User: The target is a transcription factor with this sequence: MANRKDIVRRISDKTGYYMQDIEEILNAEAESIYELLKEGNDKIKYHKFYQIEVETREPKEAWDGLNKRYFQIPEKKYIKFRPMSELEKVIKEINEEE

The starting minibinder is: SSKREEIKEDLILMLEIIIFTMISLLELFKNDPDADSEYGKNMIESLKENIKEAESMLDEVESM

Backbone model:
């Protein structure tokens, strides 16, 4: 299993940029995505790699049989990474070879 | 190296980049002043789940 340094090294080898510069760019990418999510963007597409979505479970009422009353289940937001179709296509091609 | 192995290596790199991004986001949300809020807790929990799923997918691809 590769760690963060291995990923940075591989990108550095492919691009010719210093590992320190690659790490700074990747950290800035993550900070930018974080800021976009905090600003309320519910969908971020990173062309050919992945899509980030914030999904919302709507609030609803539920019955509490123990206390004999209704209560509100609050709204819940959660993040989901979805691989883009290019990634799924590659997985499918590999699996079709035995 | 064969074309299949080149595609596999590219897929591994793409998954590793995705996992790196998720781990970086997890640390950002953990260090946010709102980490203990309902929103912050939900983001941290769902990021952990996404990382686990992506690591499982990476393991599967590496074993192909």
């Amino acid at each position: 299993m590769a760690n963060r340094k291995d990923i940075v090294r591989r990108i550095s080898d492919k691009t010719g940029y210093y590992m320190q510069d690659i790490e700074e760019i990747l950290n800035a990418e993550a900070e930018s995505i974080y800021e976009l999510l905090k600003e309320g963007n519910d969908k971020i597409k990173y062309h050919k790699f992945y899509q980030i979505e914030v999904e919302t479970r709507e609030p609803k009422e539920a019955w509490d049989g123990l206390n004999k009353r209704y209560f509100q289940i609050p709204e819940k937001k959660y993040i989901k990474f979805r691989p883009m179709s290019e990634l799924e296509k590659v997985i499918k091609e590999i699996n079709e070879e035995e | 190296s064969s074309k299949r192995e080149e595609i596999k290596e590219d897929l591994i790199l793409m998954l590793e980049i995705i996992i790196f991004t998720m781990i970086s986001l997890l640390e950002l949300f953990k260090n946010d002043p709102d980490a203990d809020s309902e929103y912050g807790k939900n983001m941290i929990e769902s990021l952990k789940e996404n990382i686990k799923e992506a690591e499982s997918m990476l393991d599967e691809v590496e074993s192909m």

All structures and outcomes here come from prediction, and none has been measured.

Suppose the binder has lysine in place of Arg4 and glutamate in place of Asn31. What happens to its binding?

Reply: Probably little change at all. Binder Arg4 hydrogen-bonds to the backbone of target Ile94 and forms a salt bridge with Glu97, whereas lysine only grazes that region. Position 31 has no lasting contact either way. The arginine's bonds appear dispensable here, and the starting design remains the baseline.

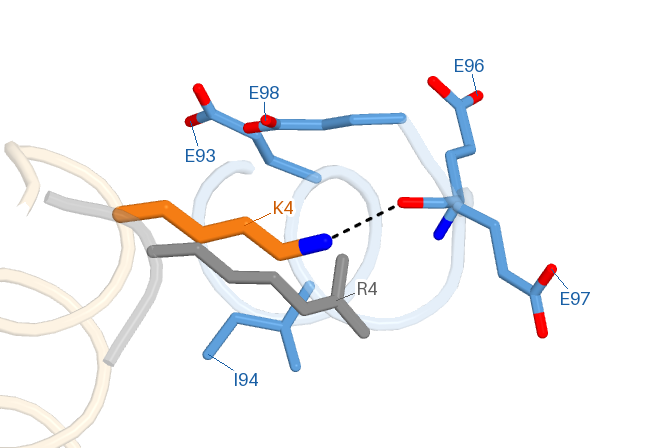
Lysine in place of binder Arg4 near target Ile94 and Glu97, with the old side chain gray, the new one orange and target residues blue. Here and below, any dashes link polar atoms that lie close in one sampled model; the discussion ignores those that don't recur across predictions.

User: Any binding benefit from tyrosine in place of Phe20 and valine in place of Asp32?

Reply: No predicted benefit, and no harm. Tyrosine keeps the old ring's contacts with target Arg4, Ile7 and Leu26, reaches Val8 and adds a hydrogen bond to Arg4. Valine still touches target Tyr34 but gives up aspartate's hydrogen bond to it and the salt bridge with Lys38. The gains and losses may cancel, or may all be minor. The baseline stays.

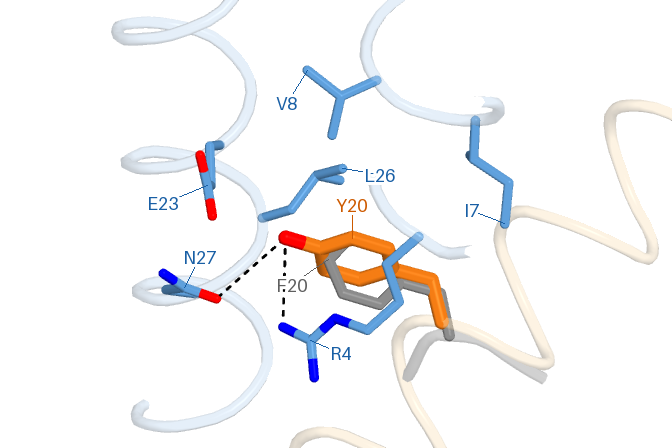
Tyrosine in place of binder Phe20, beside target Arg4, Ile7, Val8 and Leu26.

User: With glycine in place of Asp32 and threonine in place of Ser46, does the binder hold the target more or less avidly?

Reply: Apparently neither; predicted binding looks unchanged. Glycine leaves the binder's loop only brushing target Tyr34. In the second helix, threonine stays against target Tyr78 but lacks serine's hydrogen bond to the Ile79 backbone. Neither edit is kept, though Asp32 again looks replaceable.

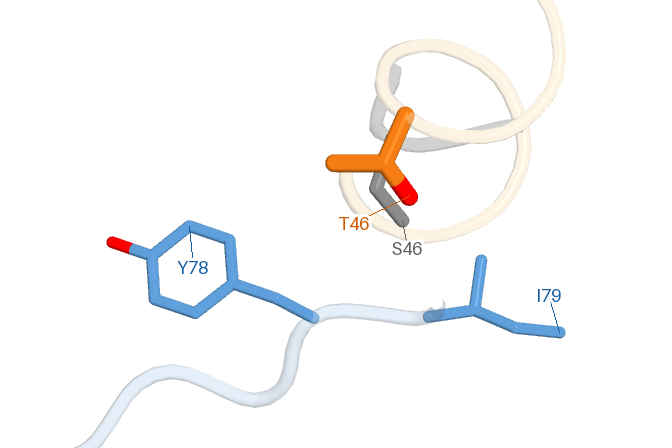
Threonine in place of binder Ser46, beside target Tyr78 and Ile79.

User: Explain briefly how methionine in place of Ile7 and valine in place of Ile18 change binding.

Reply: They boost predicted binding greatly. Both sit in the binder's first helix. Ile7 touches target Val90, while the longer methionine lies against Glu93 and Ile94. Ile18 meets target Tyr50, while the smaller valine nestles among Tyr46, Tyr50 and Phe81. Binder Leu11 also trades target Leu87 and Ile91 for Phe49 and Ile94. The helix may seat better, though neither edit can be credited alone. This mutant becomes the baseline.

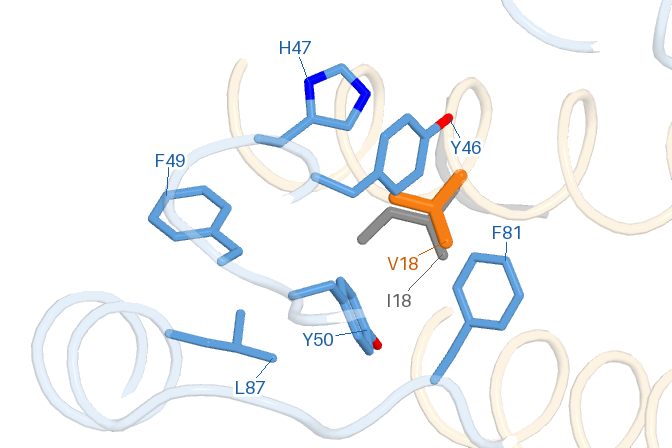
Valine in place of binder Ile18, among target Tyr46, Tyr50 and Phe81.

User: Suppose that baseline takes phenylalanine in place of Leu13 and aspartate in place of Ser24. What happens?

Reply: Binding would probably weaken a great deal. Leucine rests against target Ile11 and Lys14, but the ring shifts to Ile7 and Arg10. Aspartate gains a salt bridge with target Arg4, where serine only skims Asn27 and Ala30. Meanwhile, binder Glu16 loses its salt bridge with target Arg10, and binder Leu11 leaves target Phe49. One or both edits may nudge the helix out of position, so the pair is dropped.

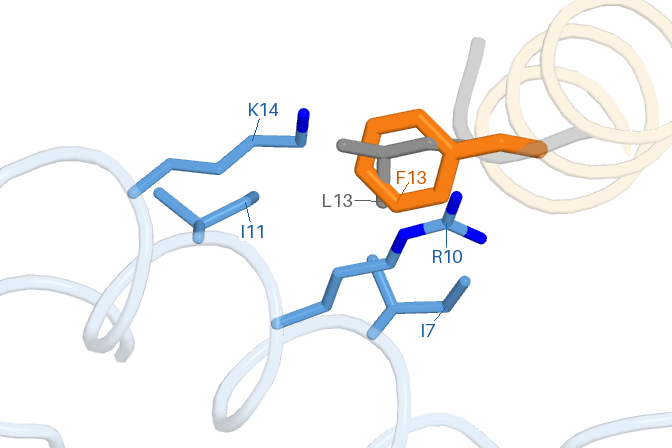
Phenylalanine in place of binder Leu13, near target Ile7, Arg10, Ile11 and Lys14.

User: Any benefit from lysine in place of Leu11 and leucine in place of Phe29?

Reply: None. The pair is a large predicted liability. Lysine loses leucine's contact with target Phe49 and brings a charge among Val90, Ile91 and Ile94, an oily patch likely to accommodate it poorly. At binder position 29, leucine retains target Tyr34 but misses Leu37, which the ring reaches. Either edit could be responsible, and the baseline holds.

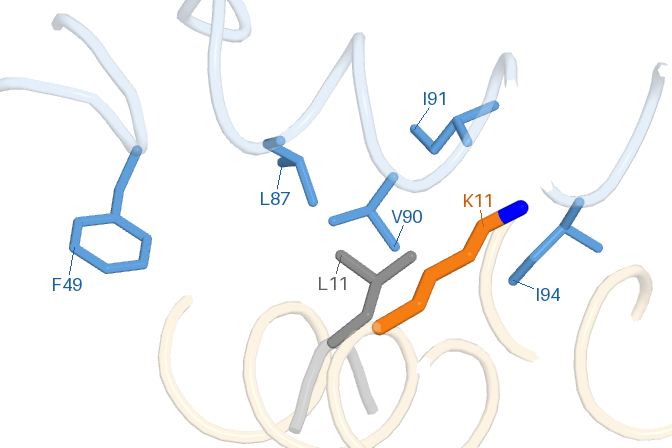
Lysine in place of binder Leu11, near target Phe49, Val90, Ile91 and Ile94.

User: After lysine in place of Leu28 and leucine in place of Met43, is binding more or less avid?

Reply: Much less avid, the predictions suggest. Lysine keeps the contacts with target Ala30, Glu31 and Tyr34, and adds a salt bridge to Glu31. Binder Met43, however, spans target Val54, Lys77, Tyr78 and Ile79, and leucine retains only Ile79. Reduced coverage of the target's strands is a plausible cause, though the lysine may contribute. Neither is kept.

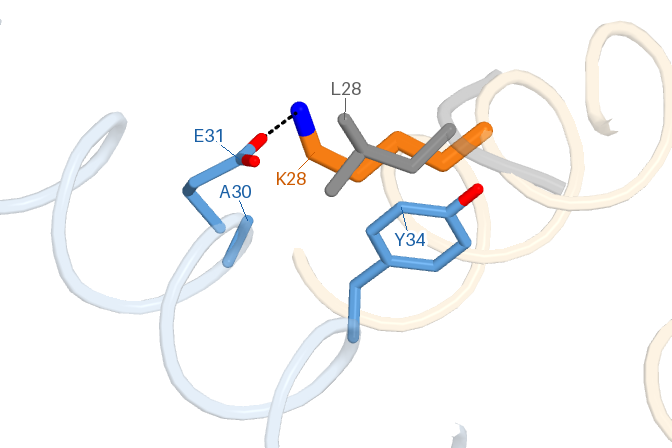
Lysine in place of binder Leu28, beside target Ala30, Glu31 and Tyr34.

User: How do valine in place of Ile17 and tryptophan in place of Leu25 affect binding?

Reply: They erode predicted binding severely, and the mutant cannot be placed reliably on the target. In the baseline, binder Ile17 touches target Ile11, and binder Leu25 fits among target Ile33, Tyr34 and Phe81. Tryptophan may be too bulky for that pocket, but there are no trustworthy new contacts to confirm it. The baseline stands.

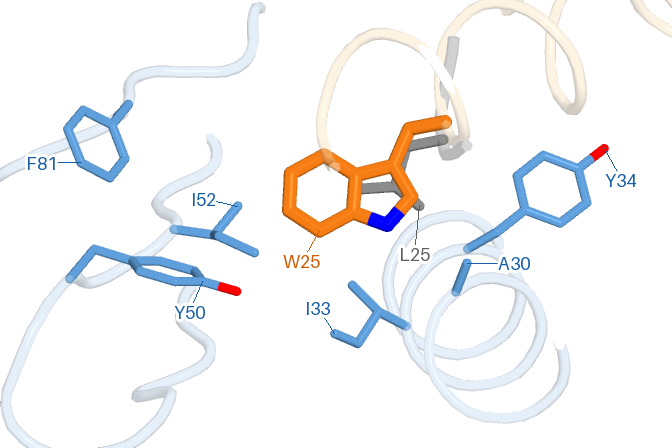
Tryptophan in place of binder Leu25, with target Ile33, Tyr34 and Phe81.

User: Suppose we introduce valine in place of Thr21 and glutamate in place of Asp32. What then?

Reply: Binding would likely fall sharply. In this baseline, binder Thr21 hydrogen-bonds to target Glu29 and Tyr46. Valine is similar in shape but has no hydroxyl, and touches target Phe81 instead. Glutamate stays against target Tyr34 without aspartate's polar bonds. Earlier mutants tolerate losing those, so suspicion leans toward the valine, although it is never seen alone. Both edits are discarded.

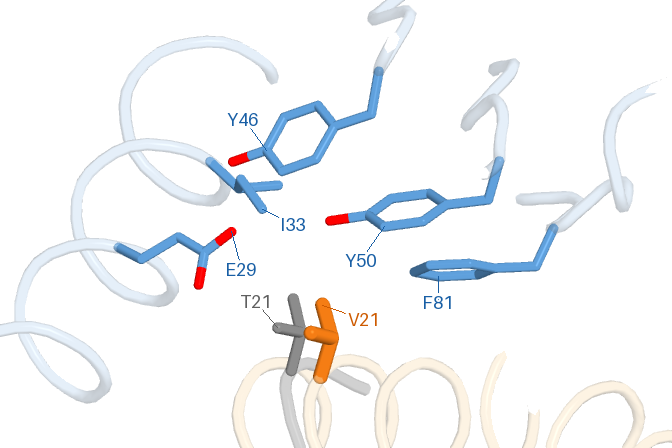
Valine in place of binder Thr21, near target Glu29, Tyr46 and Phe81.

User: Is anything gained from histidine in place of Phe20 and arginine in place of Asn42?

Reply: No, a large loss is predicted. Binder Phe20 covers target Arg4, Ile7 and Leu26, while the smaller, more polar histidine keeps only Ile7. Arginine preserves the contact with target Lys76 and adds a hydrogen bond to the Glu75 backbone. Together with the earlier tolerance of tyrosine, this suggests that position 20 prefers a larger aromatic ring. The baseline is unchanged.

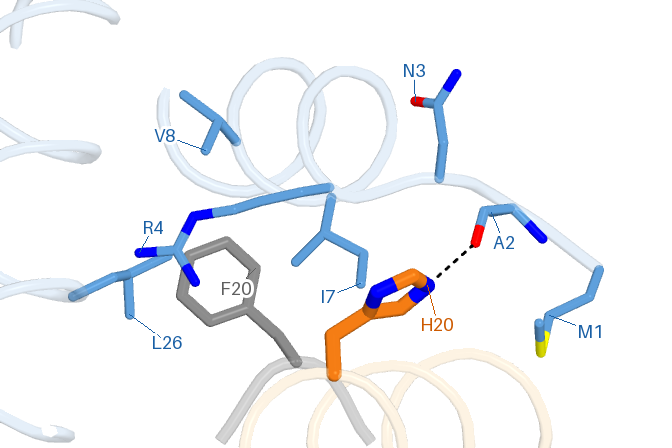
Histidine in place of binder Phe20, near target Arg4, Ile7 and Leu26.

User: With glutamate in place of Met14 and leucine in place of Met64, does the binder bind more or less avidly?

Reply: Far more avidly, according to the prediction. Binder Met14 lies against His47 and Phe49 in a target loop. Glutamate keeps both, reaches Lys48 and hydrogen-bonds to His47, so a polar tip seems to suit this loop. Leu64 touches target Ile94 just as methionine does. Elsewhere, binder Glu16 trades its salt bridge with target Arg10 for a hydrogen bond to the Ala2 backbone, and binder Thr21 loses its bond to target Glu29. The contacts point to Glu14 without isolating it. Both edits enter the baseline.

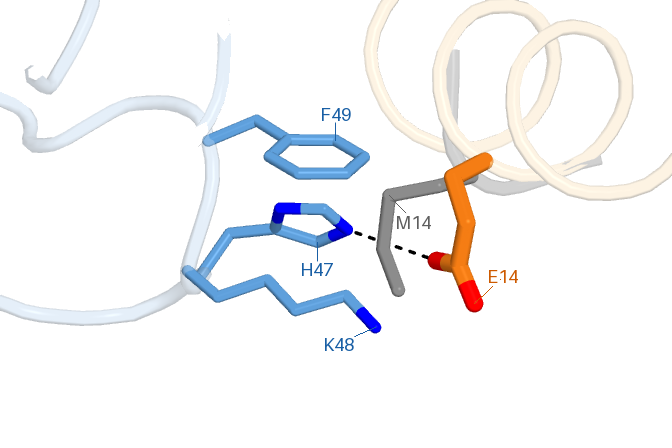
Glutamate in place of binder Met14, beside target His47, Lys48 and Phe49.

User: What do histidine in place of Leu13 and alanine in place of Leu25 do?

Reply: They badly undermine predicted binding, leaving no dependable arrangement of the complex. Binder Leu13 now lies along target Arg10 and Lys14, whose hydrocarbon stems may suit histidine less well. Alanine probably leaves a gap among target Ile33, Tyr34 and Phe81, where Leu25 sits. Without a reliable structure these are guesses, and neither edit is adopted.

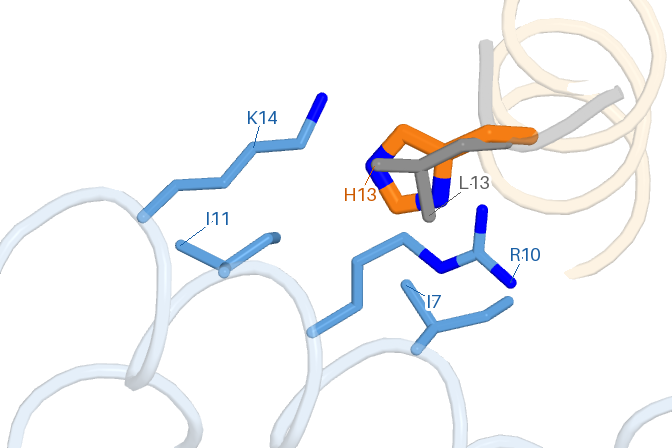
Histidine in place of binder Leu13, with target Arg10, Ile11 and Lys14.

User: Suppose the binder carries asparagine in place of Lys3 and tryptophan in place of Leu13. How does it fare?

Reply: Binding would probably weaken. Asparagine hydrogen-bonds to target Glu97, which lysine simply touches. Tryptophan keeps target Lys14 but swaps Arg10 for Ile11. Binder Asp10 loses its salt bridge with target Lys14, and binder Glu16 lets go of target Met1 and Ala2, returning to Arg10. The large ring may disturb its neighbors. The baseline remains.

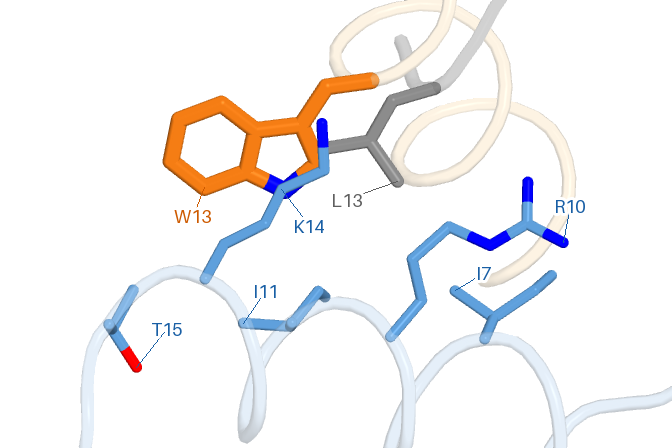
Tryptophan in place of binder Leu13, near target Arg10, Ile11 and Lys14.

User: Any binding benefit from glycine in place of Leu13 and tyrosine in place of Leu15?

Reply: None; binding is predicted to decline. Tyrosine hydrogen-bonds to target Tyr50 and leans on Leu87, both of which Leu15 scarcely reaches. Glycine, however, gives up the contacts with target Arg10 and Lys14, and tends to destabilize helices. Binder Asp10 and Glu16 again lose their bonds to target Lys14 and Ala2. These losses may outweigh the tyrosine's new contacts, and the mutant is set aside.

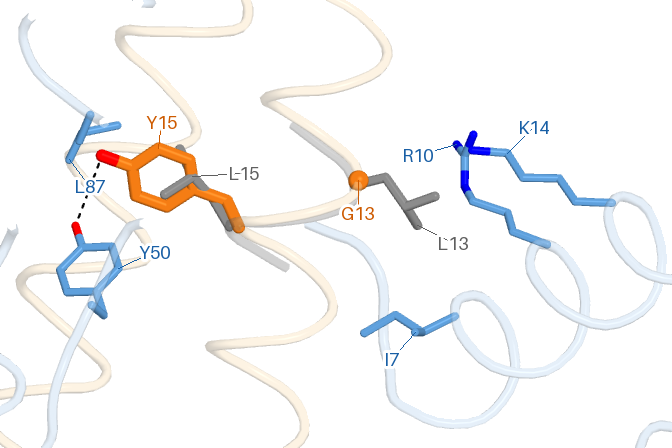
Tyrosine in place of binder Leu15 and glycine in place of Leu13, with target Arg10, Lys14, Tyr50 and Leu87.

User: After glutamine in place of Glu14 and isoleucine in place of Leu25, is binding more or less avid?

Reply: Neither, it seems; the prediction is about level. Glutamine loses target Lys48 but keeps Phe49 and the hydrogen bond to His47, suggesting that the charge is not essential. Isoleucine retains target Ile33 and exchanges Tyr34 and Phe81 for Ala30. That pocket appears to accept another hydrophobic side chain of leucine's size. The baseline stays.

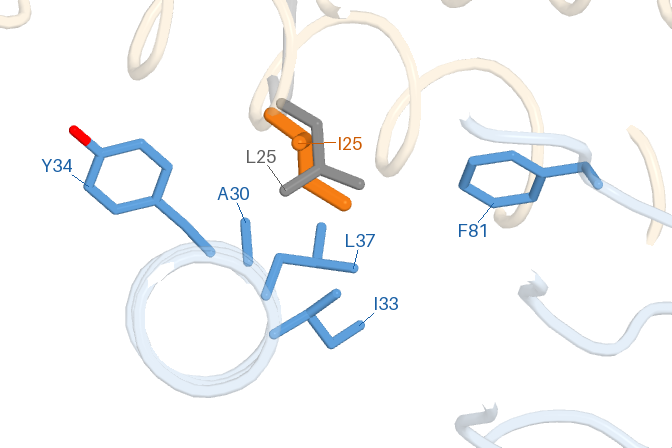
Isoleucine in place of binder Leu25, near target Ala30, Ile33, Tyr34 and Phe81.

User: Explain how aspartate in place of Glu14 and isoleucine in place of Asn50 change binding.

Reply: They cut predicted binding steeply. Aspartate has glutamate's charge but is shorter, and touches target His47 and Phe49 without the hydrogen bond. Binder Asn50 hydrogen-bonds to the backbone of target Ile79 and Phe81. Isoleucine sits against the same strand, but its side chain cannot form such bonds. Either loss could explain the result, and neither edit is kept.

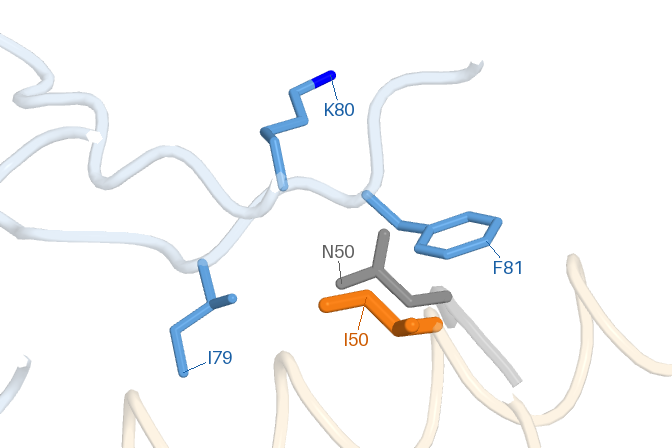
Isoleucine in place of binder Asn50, beside target Ile79, Lys80 and Phe81.

User: Suppose we have arginine in place of Lys3 and glutamine in place of Glu14. What happens to binding?

Reply: Likely very little. Arginine turns lysine's contact with target Glu97 into a salt bridge, while binder Asp10 loses its bridge to target Lys14. Glutamine again preserves the hydrogen bond to target His47, supporting the idea that reach and hydrogen bonding matter more than charge at position 14. The baseline holds.

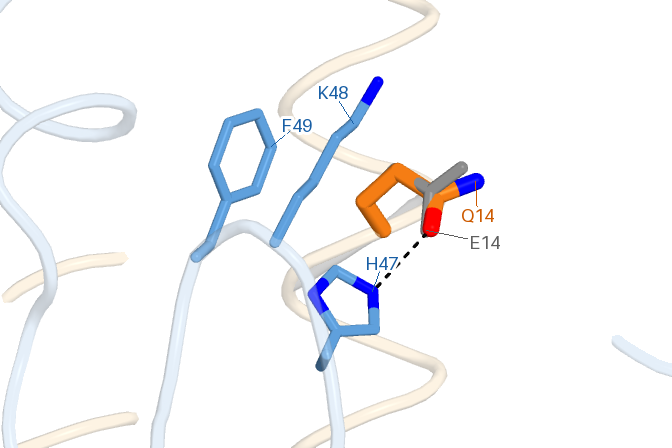
Glutamine in place of binder Glu14, beside target His47, Lys48 and Phe49.

User: Does binding benefit from phenylalanine in place of Asp32 and isoleucine in place of Met43?

Reply: No, the pair is a predicted liability. Phenylalanine touches target Tyr34 without aspartate's polar bonds, though binder Asp34 picks up a salt bridge with target Lys38. Isoleucine meets target Tyr78 and Ile79, as methionine does in this baseline. Farther off, binder Glu16 releases target Met1 and Ala2. The contacts at the edited sites don't clearly explain the decline. Both edits are left out.

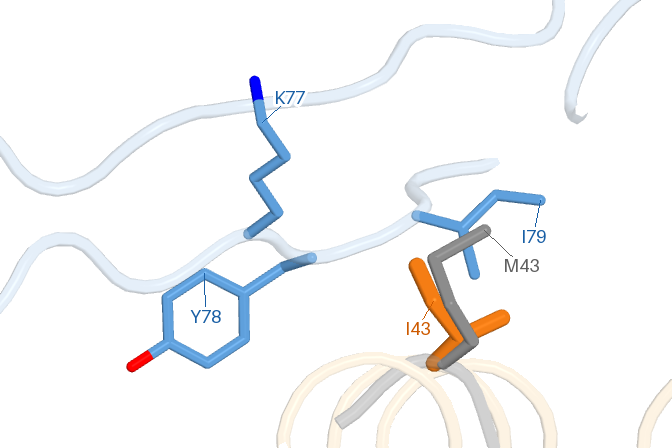
Isoleucine in place of binder Met43, near target Lys77, Tyr78 and Ile79.

User: With leucine in place of Met7 and methionine in place of Glu14, is the binder more or less avid?

Reply: Far less avid, by the prediction. Leucine keeps target Glu93 and Ile94 but misses Glu97. Methionine retains only target Phe49, losing Lys48 and the hydrogen bond to His47, and binder Leu11 also slips off that phenylalanine. This fits a preference for a long polar residue at position 14, although the leucine may share the blame. The baseline is retained.

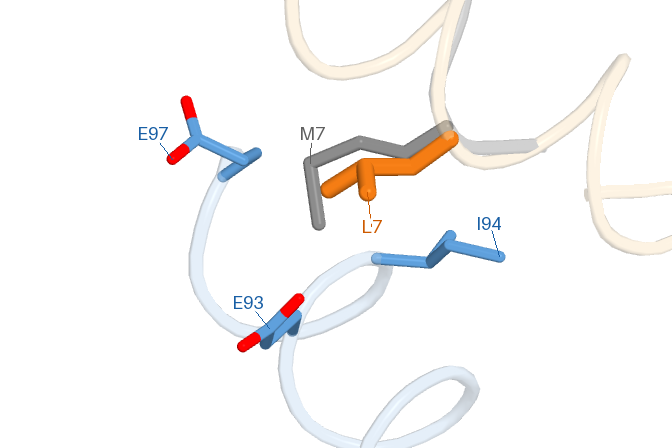
Leucine in place of binder Met7, near target Glu93, Ile94 and Glu97.

User: Which design is best overall, and what does this target want from a binder?

Reply: The best carries Met7, Glu14, Val18 and Leu64. It is predicted to bind far better than the starting design, with a confidently modelled interface.

Its sequence is: SSKREEMKEDLILELEIVIFTMISLLELFKNDPDADSEYGKNMIESLKENIKEAESMLDEVESL

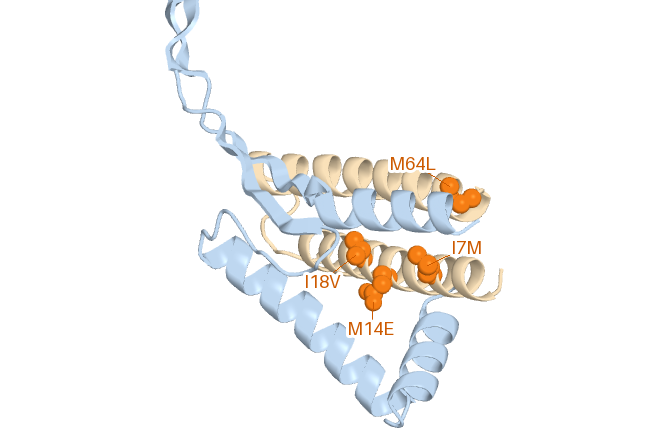
The final complex, with the target pale blue, the binder pale orange and side chains that differ from the start as orange spheres.

The predictions favor a largely hydrophobic first helix with well-placed polar groups, though paired edits make each preference an inference. On the binder, that means methionine at 7 against target Glu93 and Ile94, leucine at 11 against Phe49 and Ile94, and leucine at 13 along Arg10 and Lys14. They also favor a compact valine at 18 near target Tyr50 and Phe81, phenylalanine or tyrosine at 20 over Arg4 and Ile7, leucine or isoleucine at 25 beside Ile33, and phenylalanine at 29 against Tyr34 and Leu37.

Among polar binder residues, the predictions favor glutamate or glutamine at 14 to reach target His47, and threonine at 21 beside Tyr46. In the second helix, they favor methionine at 43 against target Tyr78 and Ile79, and asparagine at 50 to bond with that strand's backbone. Binder positions 3, 4, 31 and 46 seem more forgiving, and 32 tolerates glycine or valine.

The predictions argue against a charge at binder position 11, rings or glycine at 13, a short or nonpolar residue at 14, histidine at 20, and a very large or very small side chain at 25. They give little reason to chase new salt bridges at the expense of a snug fit.